Mutating a helical minibinder against Protein mmf2

An exposed glutamate near the end of a helix, surrounded by binder arginines and aliphatic side chains, marked the site on the target, mitochondrial Protein mmf2 from Dikarya. All structures and outcomes here were computed, and none was tested experimentally.

Target sequence: MSKVPINSSKLSCGGPYNQAVKSGGLIFCSGQAAVKDGNFVPGTIQEQTRLTIENLAEVLRVAGSSLEKLVKVNIFLTDIDDFAAMNEVYKEMLPDPMPARTTVAAGKIPLSSKGGKIEIECIAAE

Starting binder, 64 residues: SARERRIEELIRRIQWAIRRIIALREELKNGKGLSPEERKSIRDNIKRRIRILRRLIRELKAAQ

Modelled complex:
Amino acid sequence: MSKVPINSSKLSCGGPYNQAVKSGGLIFCSGQAAVKDGNFVPGTIQEQTRLTIENLAEVLRVAGSSLEKLVKVNIFLTDIDDFAAMNEVYKEMLPDPMPARTTVAAGKIPLSSKGGKIEIECIAAE
Amino acid sequence: SARERRIEELIRRIQWAIRRIIALREELKNGKGLSPEERKSIRDNIKRRIRILRRLIRELKAAQ
């Protein structure tokens, strides 16, 4: 089973990882956050959710896939009270049928010190 | 301002909805080998996204 790294030139990579890896007919995406042009973008949970999902969509595009092929989504919030507001944007942006999903409050995420509220990772089909 | 930021955010969400509707219509128009079930799913997603777009436009009008 081969392992194919995926990286979009439109996105930055802030650590020792690829933005996604293709293997076995699936695309495993690293967590994304509200980052644009290499910089965290402060904002409401709605704004951060939108940008985070846009970043995942760009990674999937480069991988030859799309949000339509999502099979699993994992959402990490810093505050569970943001769930309803996050979910409104999530429902708005994702197509039916919806993927499997887990949402948890993680206390802190890597961008918490800058005001990061959300990180999302996912798995999609080719 | 907070109002201006809200308006800008609503515009971004509207633009996303429009881009998805266009992409789905192109898939339906140019798609080969789509099953009847897949075609119905695309049409249903277009309908849902049109409803979302209309809600966002109402929110934008209410914001200014």
């Amino acid at each position: 089973m081969s392992k194919v790294p995926i990286n979009s030139s439109k996105l930055s990579c802030g650590g020792p990882y690829n933005q996604a890896v293709k293997s076995g007919g699936l695309i495993f995406c690293s967590g994304q956050a509200a980052v644009k042009d290499g910089n965290f973008v402060p904002g409401t949970i709605q704004e951060q959710t939108r940008l985070t999902i846009e970043n995942l969509a760009e990674v999937l595009r480069v991988a030859g896939s799309s949000l339509e092929k999502l099979v699993k989504v994992n959402i990490f919030l810093t505050d569970i009270d943001d769930f309803a507001a996050m979910n409104e944007v999530y429902k708005e942006m994702l197509p039916d049928p919806m993927p499997a999903r887990t949402t948890v409050a993680a206390g802190k995420i890597p961008l918490s010190s800058k005001g990061g509220k959300i990180e999302i990772e996912c798995i999609a089909a080719e | 301002s907070a109002r201006e930021r809200r308006i800008e955010e609503l515009i971004r969400r509207i633009q996303w909805a429009i881009r998805r509707i266009i992409a789905l219509r192109e898939e339906l128009k140019n798609g080969k080998g789509l099953s009847p079930e897949e075609r119905k799913s695309i049409r249903d997603n277009i309908k849902r996204r049109i409803r979302i777009l209309r809600r966002l436009i109402r929110e934008l009008k209410a914001a200014q």

That glutamate, target Glu92, preceded Met93 and a loop running from Leu94 to Met98. The binder's second helix lay along this stretch, while its first helix also reached target Glu47, Arg50, Glu54, Leu67 and Glu68. Each variant was made from and compared with the baseline, meaning the best design up to that point.

The first variant, p.Asn45Ser/p.Arg48Ala/p.Arg49Leu, altered the second helix. Binder Asn45 had rested on target Pro95 and Asp96, Arg48 had paired with Asp96, and all three residues had hydrogen-bonded to the target backbone between Lys91 and Asp96. The predicted effect was strongly negative, and the binder could not be placed reliably. The shorter side chains probably gave up that backbone grip, though their separate effects were unresolved.

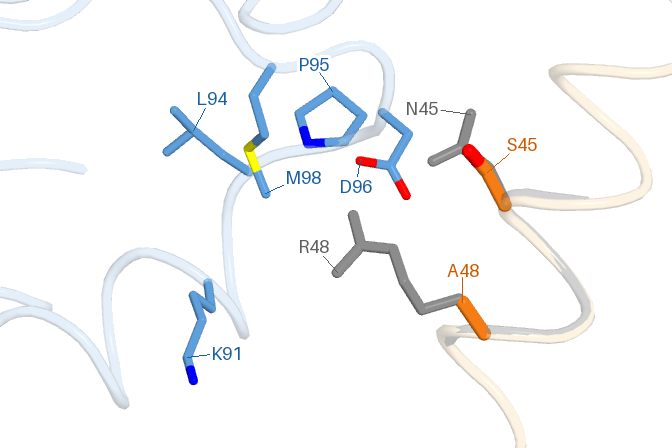
Binder p.Asn45Ser/p.Arg48Ala overlaid on the earlier pose near target Lys91, Pro95 and Asp96, with old side chains gray, new ones orange and target residues blue. These views use one predicted model apiece and draw its polar contacts as dashes; some don't hold up in repeat predictions, and the text doesn't count them.

In the first helix, p.Glu9Lys/p.Arg19Lys replaced a glutamate that formed a salt bridge with target Arg50 beside Glu47, and an arginine that grazed target Glu54. The pair was expected to hurt. No dependable model of the complex emerged, but a lysine facing target Arg50 would plausibly turn attraction into repulsion.

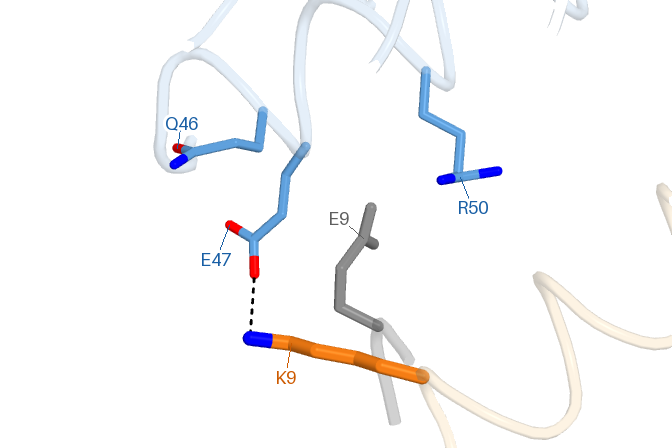
Binder p.Glu9Lys beside target Gln46, Glu47 and Arg50.

Next came p.Arg12Lys/p.Arg19Asp. Binder Arg12 had leaned on target Arg50, close to its positive charge and that of Lys36, while binder Arg19 sat at the rim. The predicted effect was neutral, so the baseline stood. Lys12 kept the same like-charge contact with target Arg50, and Asp19 had no lasting partner, suggesting that little of importance had changed.

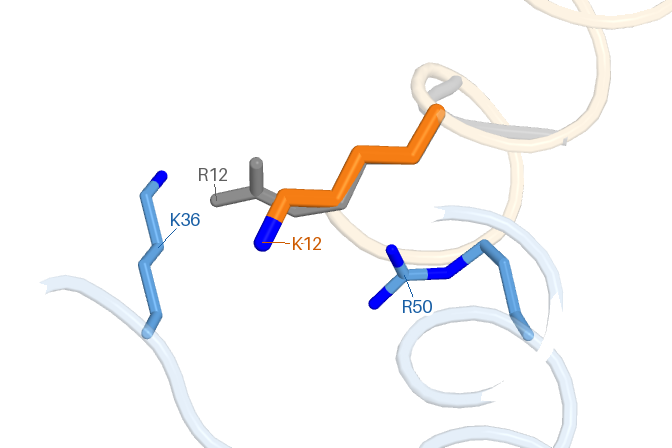
Binder p.Arg12Lys with target Lys36 and Arg50.

The single mutation p.Leu24Trp enlarged a first-helix residue that had only brushed target Glu68. It was predicted to stabilize the complex greatly and became the baseline. Trp24 hydrogen-bonded to target Glu68 and lay against both it and Pro95, although binder Arg49 lost its bond to the backbone of target Met93. The indole likely suited this spot by offering a broad face to the proline and an NH donor to the carboxylate.

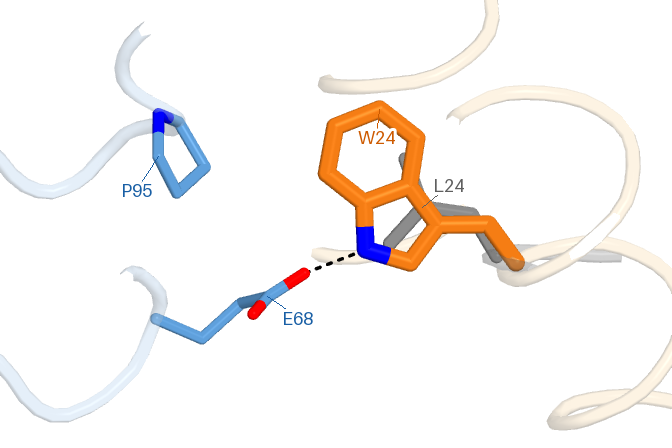
Binder p.Leu24Trp with target Glu68 and Pro95.

With Trp24 in place, p.Arg20Leu/p.Arg55Lys/p.Leu56Ile changed both helices. Binder Arg20 had paired with target Glu68, Arg55 with target Glu88 and Glu92, and Leu56 had rested against Glu92. The predicted effect was sharply negative. Leu20 and Ile56 only skimmed target Met93 and Glu92, respectively, and Lys55 held no contact. Binder Arg13 also replaced Arg12 against target Arg50. Lost salt bridges and looser packing could both have contributed.

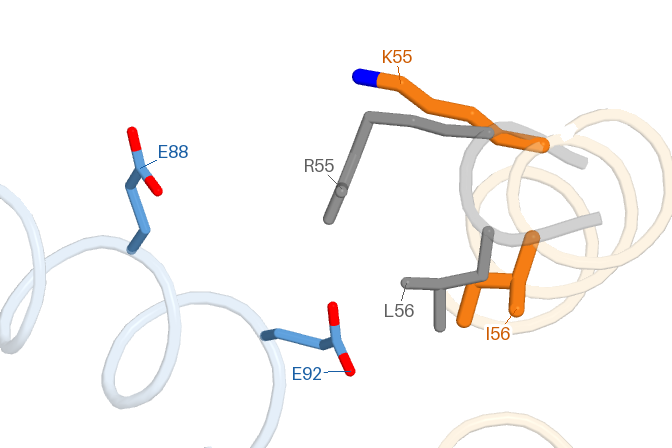
Binder p.Arg55Lys/p.Leu56Ile near target Glu88 and Glu92.

The mutation p.Asn45Lys exchanged the second-helix amide that sat on target Pro95 and Asp96 and bonded to the Asp96 backbone. This alone was predicted to destabilize the complex severely. Lys45 left the loop for a salt bridge with target Glu68. The new charge pair evidently could not make up for a short side chain fitted closely to the backbone.

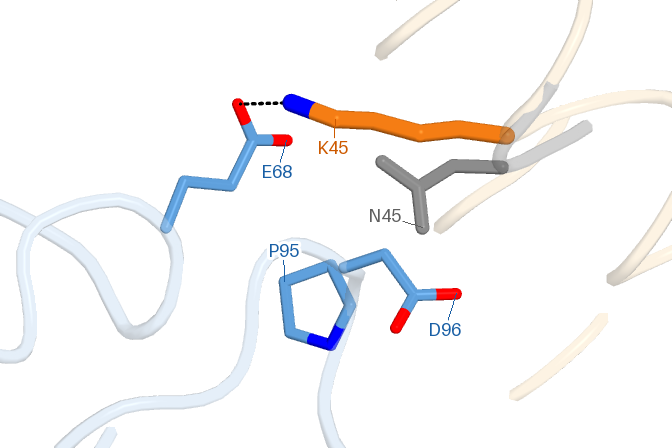
Binder p.Asn45Lys among target Glu68, Pro95 and Asp96.

The variant p.Glu9Gln/p.Arg13Val/p.Arg49Tyr removed three charges. In the baseline, binder Glu9 paired with target Arg50, Arg13 paired with target Glu88 and Glu92, and Arg49 bonded to the backbone of target Glu92 and Leu94. The combination was expected to hurt badly, and its binding geometry was uncertain. Missing salt bridges were a possible cause, as was a poor fit for the tyrosine.

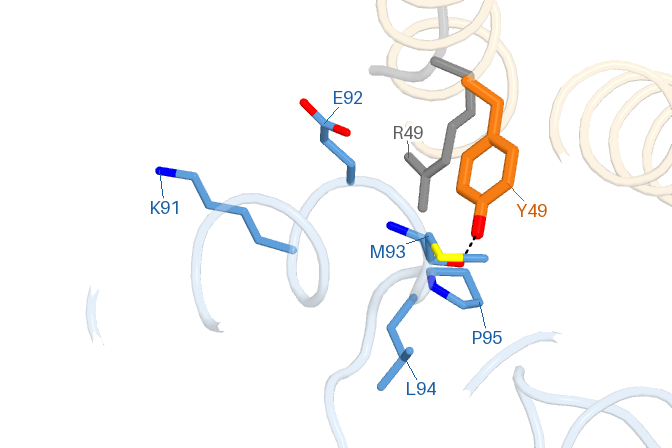
Binder p.Arg49Tyr beside target Lys91 through Pro95.

A charge reversal in the first helix, p.Glu27Lys, affected a residue with no persistent target contact. Predicted stability was essentially unchanged, and the mutation was not kept. Lys27 did form a salt bridge with target Glu68, but an exposed pair may gain little over the same charges in water, and binder Arg20 already engaged that glutamate.

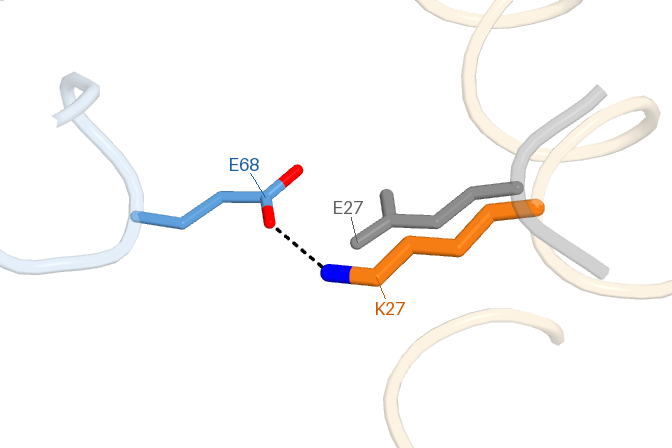
Binder p.Glu27Lys and target Glu68.

With p.Arg12Leu, a hydrophobic residue replaced the binder arginine lying against target Arg50. The change was expected neither to help nor to hurt, and the baseline remained. Leu12 preserved the packing without the like-charge encounter, which suggested that charge mattered little at this position.

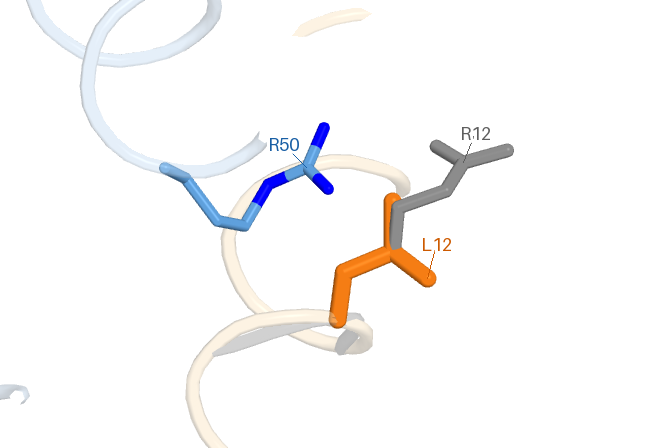
Binder p.Arg12Leu and target Arg50.

In p.Arg20Met/p.Ser41Thr/p.Arg49Phe, the outgoing binder residues were Arg20, paired with target Glu68; Ser41, at the fringe of target Asp96 and Pro97; and Arg49, bonded to the backbone of target Glu92 and Leu94. The predicted effect was positive, and all three mutations entered the baseline. Met20 settled on target Pro95 and Phe49 on target Met93 and Leu94, while Thr41 stayed peripheral and binder Arg55 lost its bridge to target Glu88. Added nonpolar packing may have outweighed the lost polar contacts, but no single mutation could be credited.

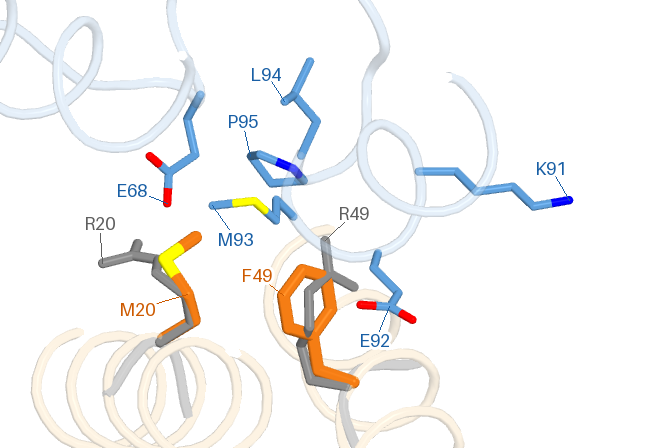
Binder p.Arg20Met/p.Arg49Phe with target Glu68 and Lys91 through Pro95.

The variant p.Met20Arg/p.Asp44Arg reverted the methionine on target Pro95 and reversed the charge of a second-helix aspartate that had no regular target partner. It was expected to help and was carried forward. Arg20 regained its salt bridge with target Glu68, and Arg44 lightly touched target Asp96. Either the restored pair or a more positive surface near the acidic loop could have been responsible.

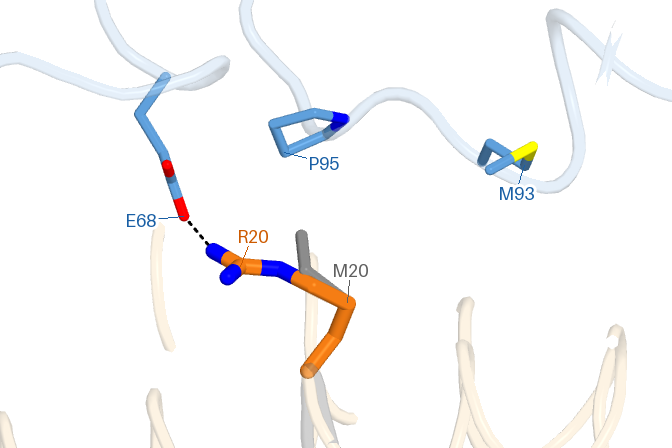
Binder p.Met20Arg with target Glu68, Met93 and Pro95.

Then came p.Glu9Met/p.Arg48Glu/p.Phe49Pro. Binder Glu9 had paired with target Arg50, Arg48 had held target Asp96 and the backbone of Lys91 and Leu94, and Phe49 had covered target Met93 and Leu94. A large destabilization was predicted. The binder adopted a different pose, with Glu48 against target Glu68, Pro49 just reaching it, and Met9 grazing target Glu92. Repulsion from target Asp96 and a proline within the helix were both plausible causes.

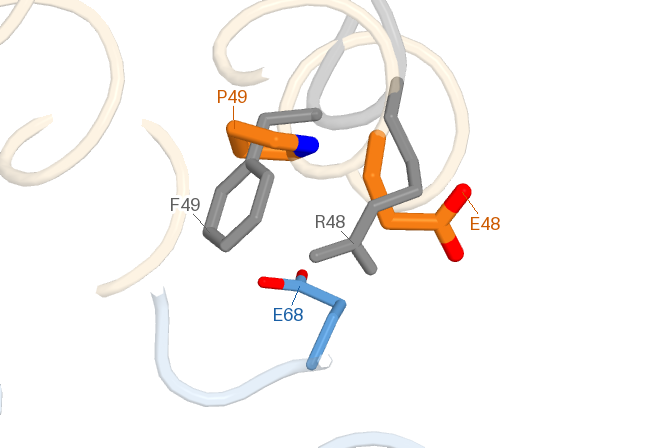
Binder p.Arg48Glu/p.Phe49Pro near target Glu68, with the old binder overlaid on the new pose.

The mutations p.Arg13Ala/p.Asn45Asp/p.Arg55Gln replaced the binder arginines paired with target Glu92, of which Arg13 also reached Glu88, and the asparagine bonded to the target Asp96 backbone. Their predicted effect was heavily negative, leaving no trustworthy placement. Removing positive charge while adding a carboxylate near Asp96 probably made a poor match for this acidic surface.

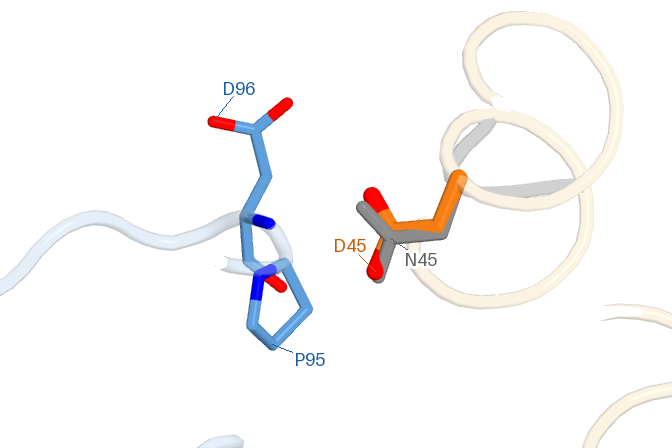
Binder p.Asn45Asp overlaid on the earlier pose beside target Pro95 and Asp96.

Farther along the second helix, p.Leu56Asn put a polar amide where leucine had lain against target Glu92. It was expected to hurt considerably. Asn56 scarcely reached the glutamate, and new packing of binder Thr41 against target Asp96 did not compensate. Leucine likely covered the glutamate's nonpolar stem, and it also favors a helix more than asparagine does.

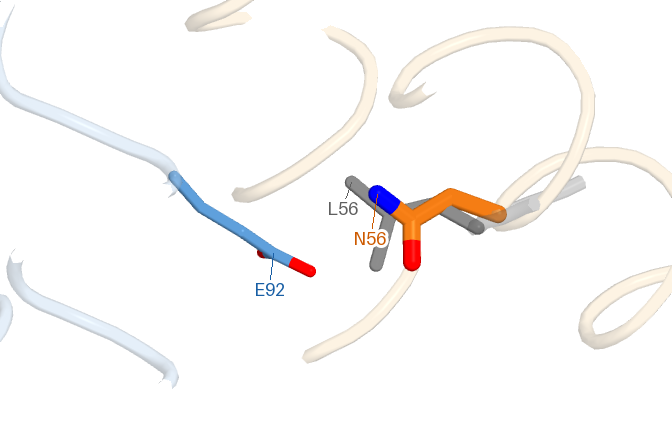
Binder p.Leu56Asn and target Glu92.

The variant p.Glu9Asn/p.Arg13Lys/p.Phe49Tyr changed the binder's partner for target Arg50, its bridge to target Glu88 and Glu92, and its ring on target Met93 and Leu94. It was predicted to destabilize the complex greatly, and the new contacts could not be assigned. Disrupted charge pairing or a hydroxyl in a nonpolar spot might have been the cause.

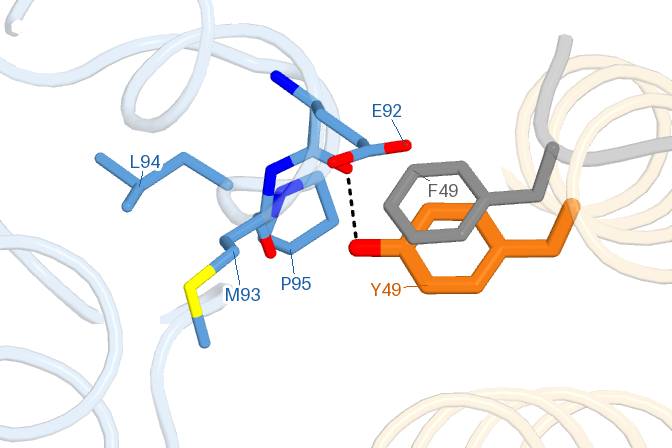
Binder p.Phe49Tyr beside target Glu92 through Pro95.

Both mutations in p.Glu9Phe/p.Arg20Glu fell on first-helix salt bridges, to target Arg50 and Glu68, respectively. The predicted effect was strongly negative, with no well-defined pose. Phenylalanine could not supply a countercharge for target Arg50, and binder Glu20 would presumably repel target Glu68.

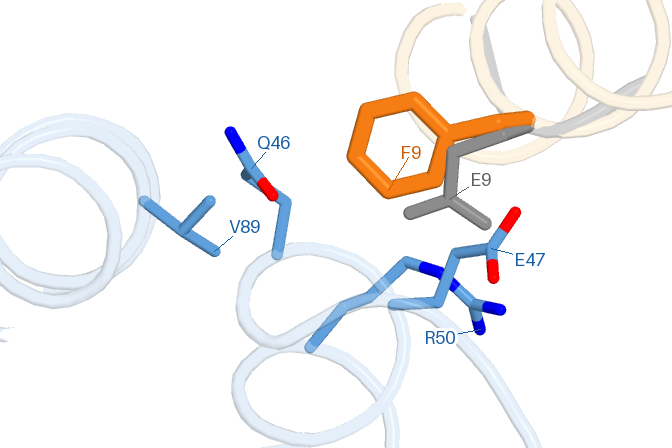
Binder p.Glu9Phe overlaid on the earlier pose near target Gln46, Glu47, Arg50 and Val89.

The isomer swap p.Ile52Leu moved a branch point in a second-helix side chain resting on target Glu92. It was expected to hurt. Leu52 still met Glu92, but binder Glu9 lost its packing against target Glu47 and Arg50, binder Arg13 moved against the like-charged Arg50, and binder Thr41 gained contact with target Asp96. The altered shape may have shifted how the helices sat, since the local contact alone did not explain the result.

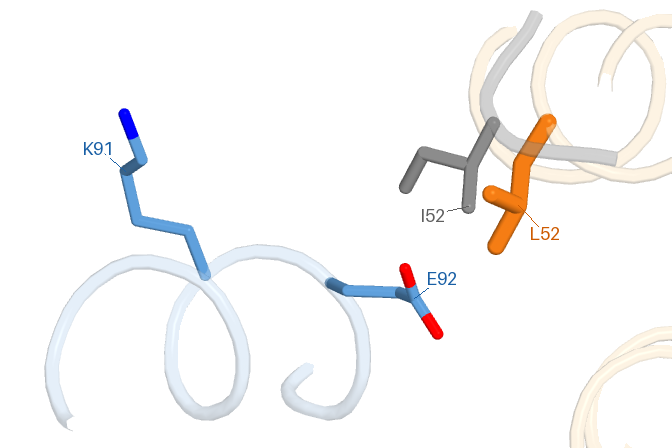
Binder p.Ile52Leu with target Lys91 and Glu92.

In p.Arg5Lys/p.Arg48Tyr/p.Phe49Tyr, binder Arg5 had by now only a glancing contact with target Glu47, whereas Arg48 held target Asp96 and the nearby backbone, and Phe49 lay on target Met93 and Leu94. The set was predicted to destabilize the complex severely and gave no reliable arrangement. Tyr48 probably could not reproduce the arginine's polar bonds, and Tyr49 may have added to the cost.

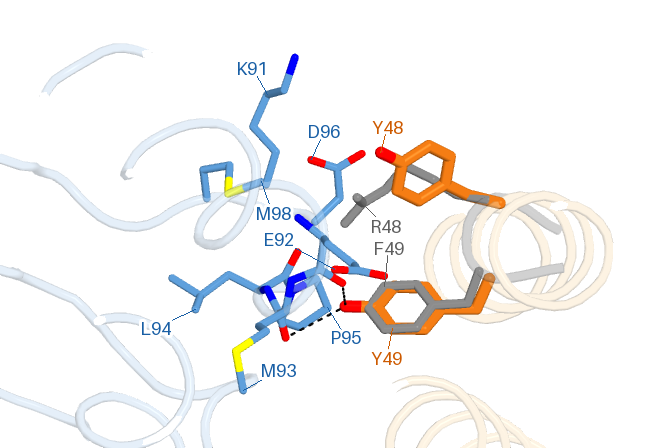
Binder p.Arg48Tyr/p.Phe49Tyr with target Lys91 through Asp96 and Met98.

The best design overall carried p.Leu24Trp/p.Ser41Thr/p.Asp44Arg/p.Arg49Phe, with Arg20 restored. Relative to the start, the predicted effect was strongly positive, and the interface was modelled with confidence.

Final binder: SARERRIEELIRRIQWAIRRIIAWREELKNGKGLSPEERKTIRRNIKRFIRILRRLIRELKAAQ

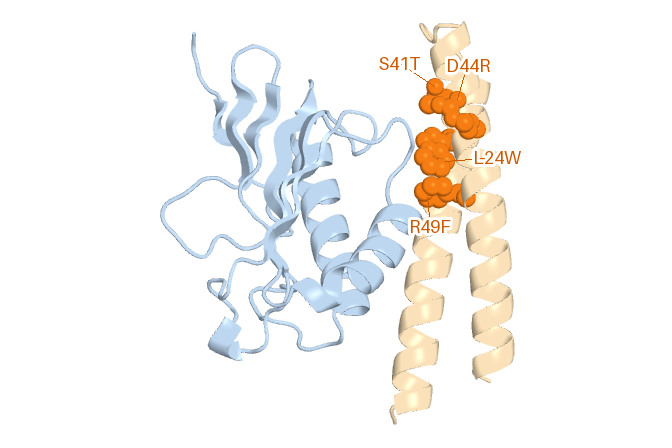
The final complex, with the target pale blue, the binder pale orange and side chains that differ from the start as orange spheres.

The predictions favored a binder with aromatic packing around target Met93, Leu94 and Pro95, bordered by complementary charges. The clearest gain came from binder Trp24, which contacted target Pro95 and hydrogen-bonded to Glu68. Single mutations also supported binder Asn45 for the target loop backbone, and Ile52 and Leu56 for close aliphatic packing against target Glu92. Evidence from combined mutations pointed to binder Phe49 on target Met93 and Leu94, Glu9 opposite target Arg50, Arg20 at target Glu68, Arg48 at target Asp96, and Arg13 and Arg55 around target Glu92. Binder Trp16 lay on target Glu54, Leu67 and Met93 but was never varied, while binder positions 12, 19 and 27 tolerated changes of charge.

The predictions disfavored lysine at binder position 45, asparagine at 56 and even leucine at 52. Every variant that replaced binder Glu9, Arg13, Arg48 or Arg55, or put tyrosine or proline at 49, also fared worse, though always alongside other mutations.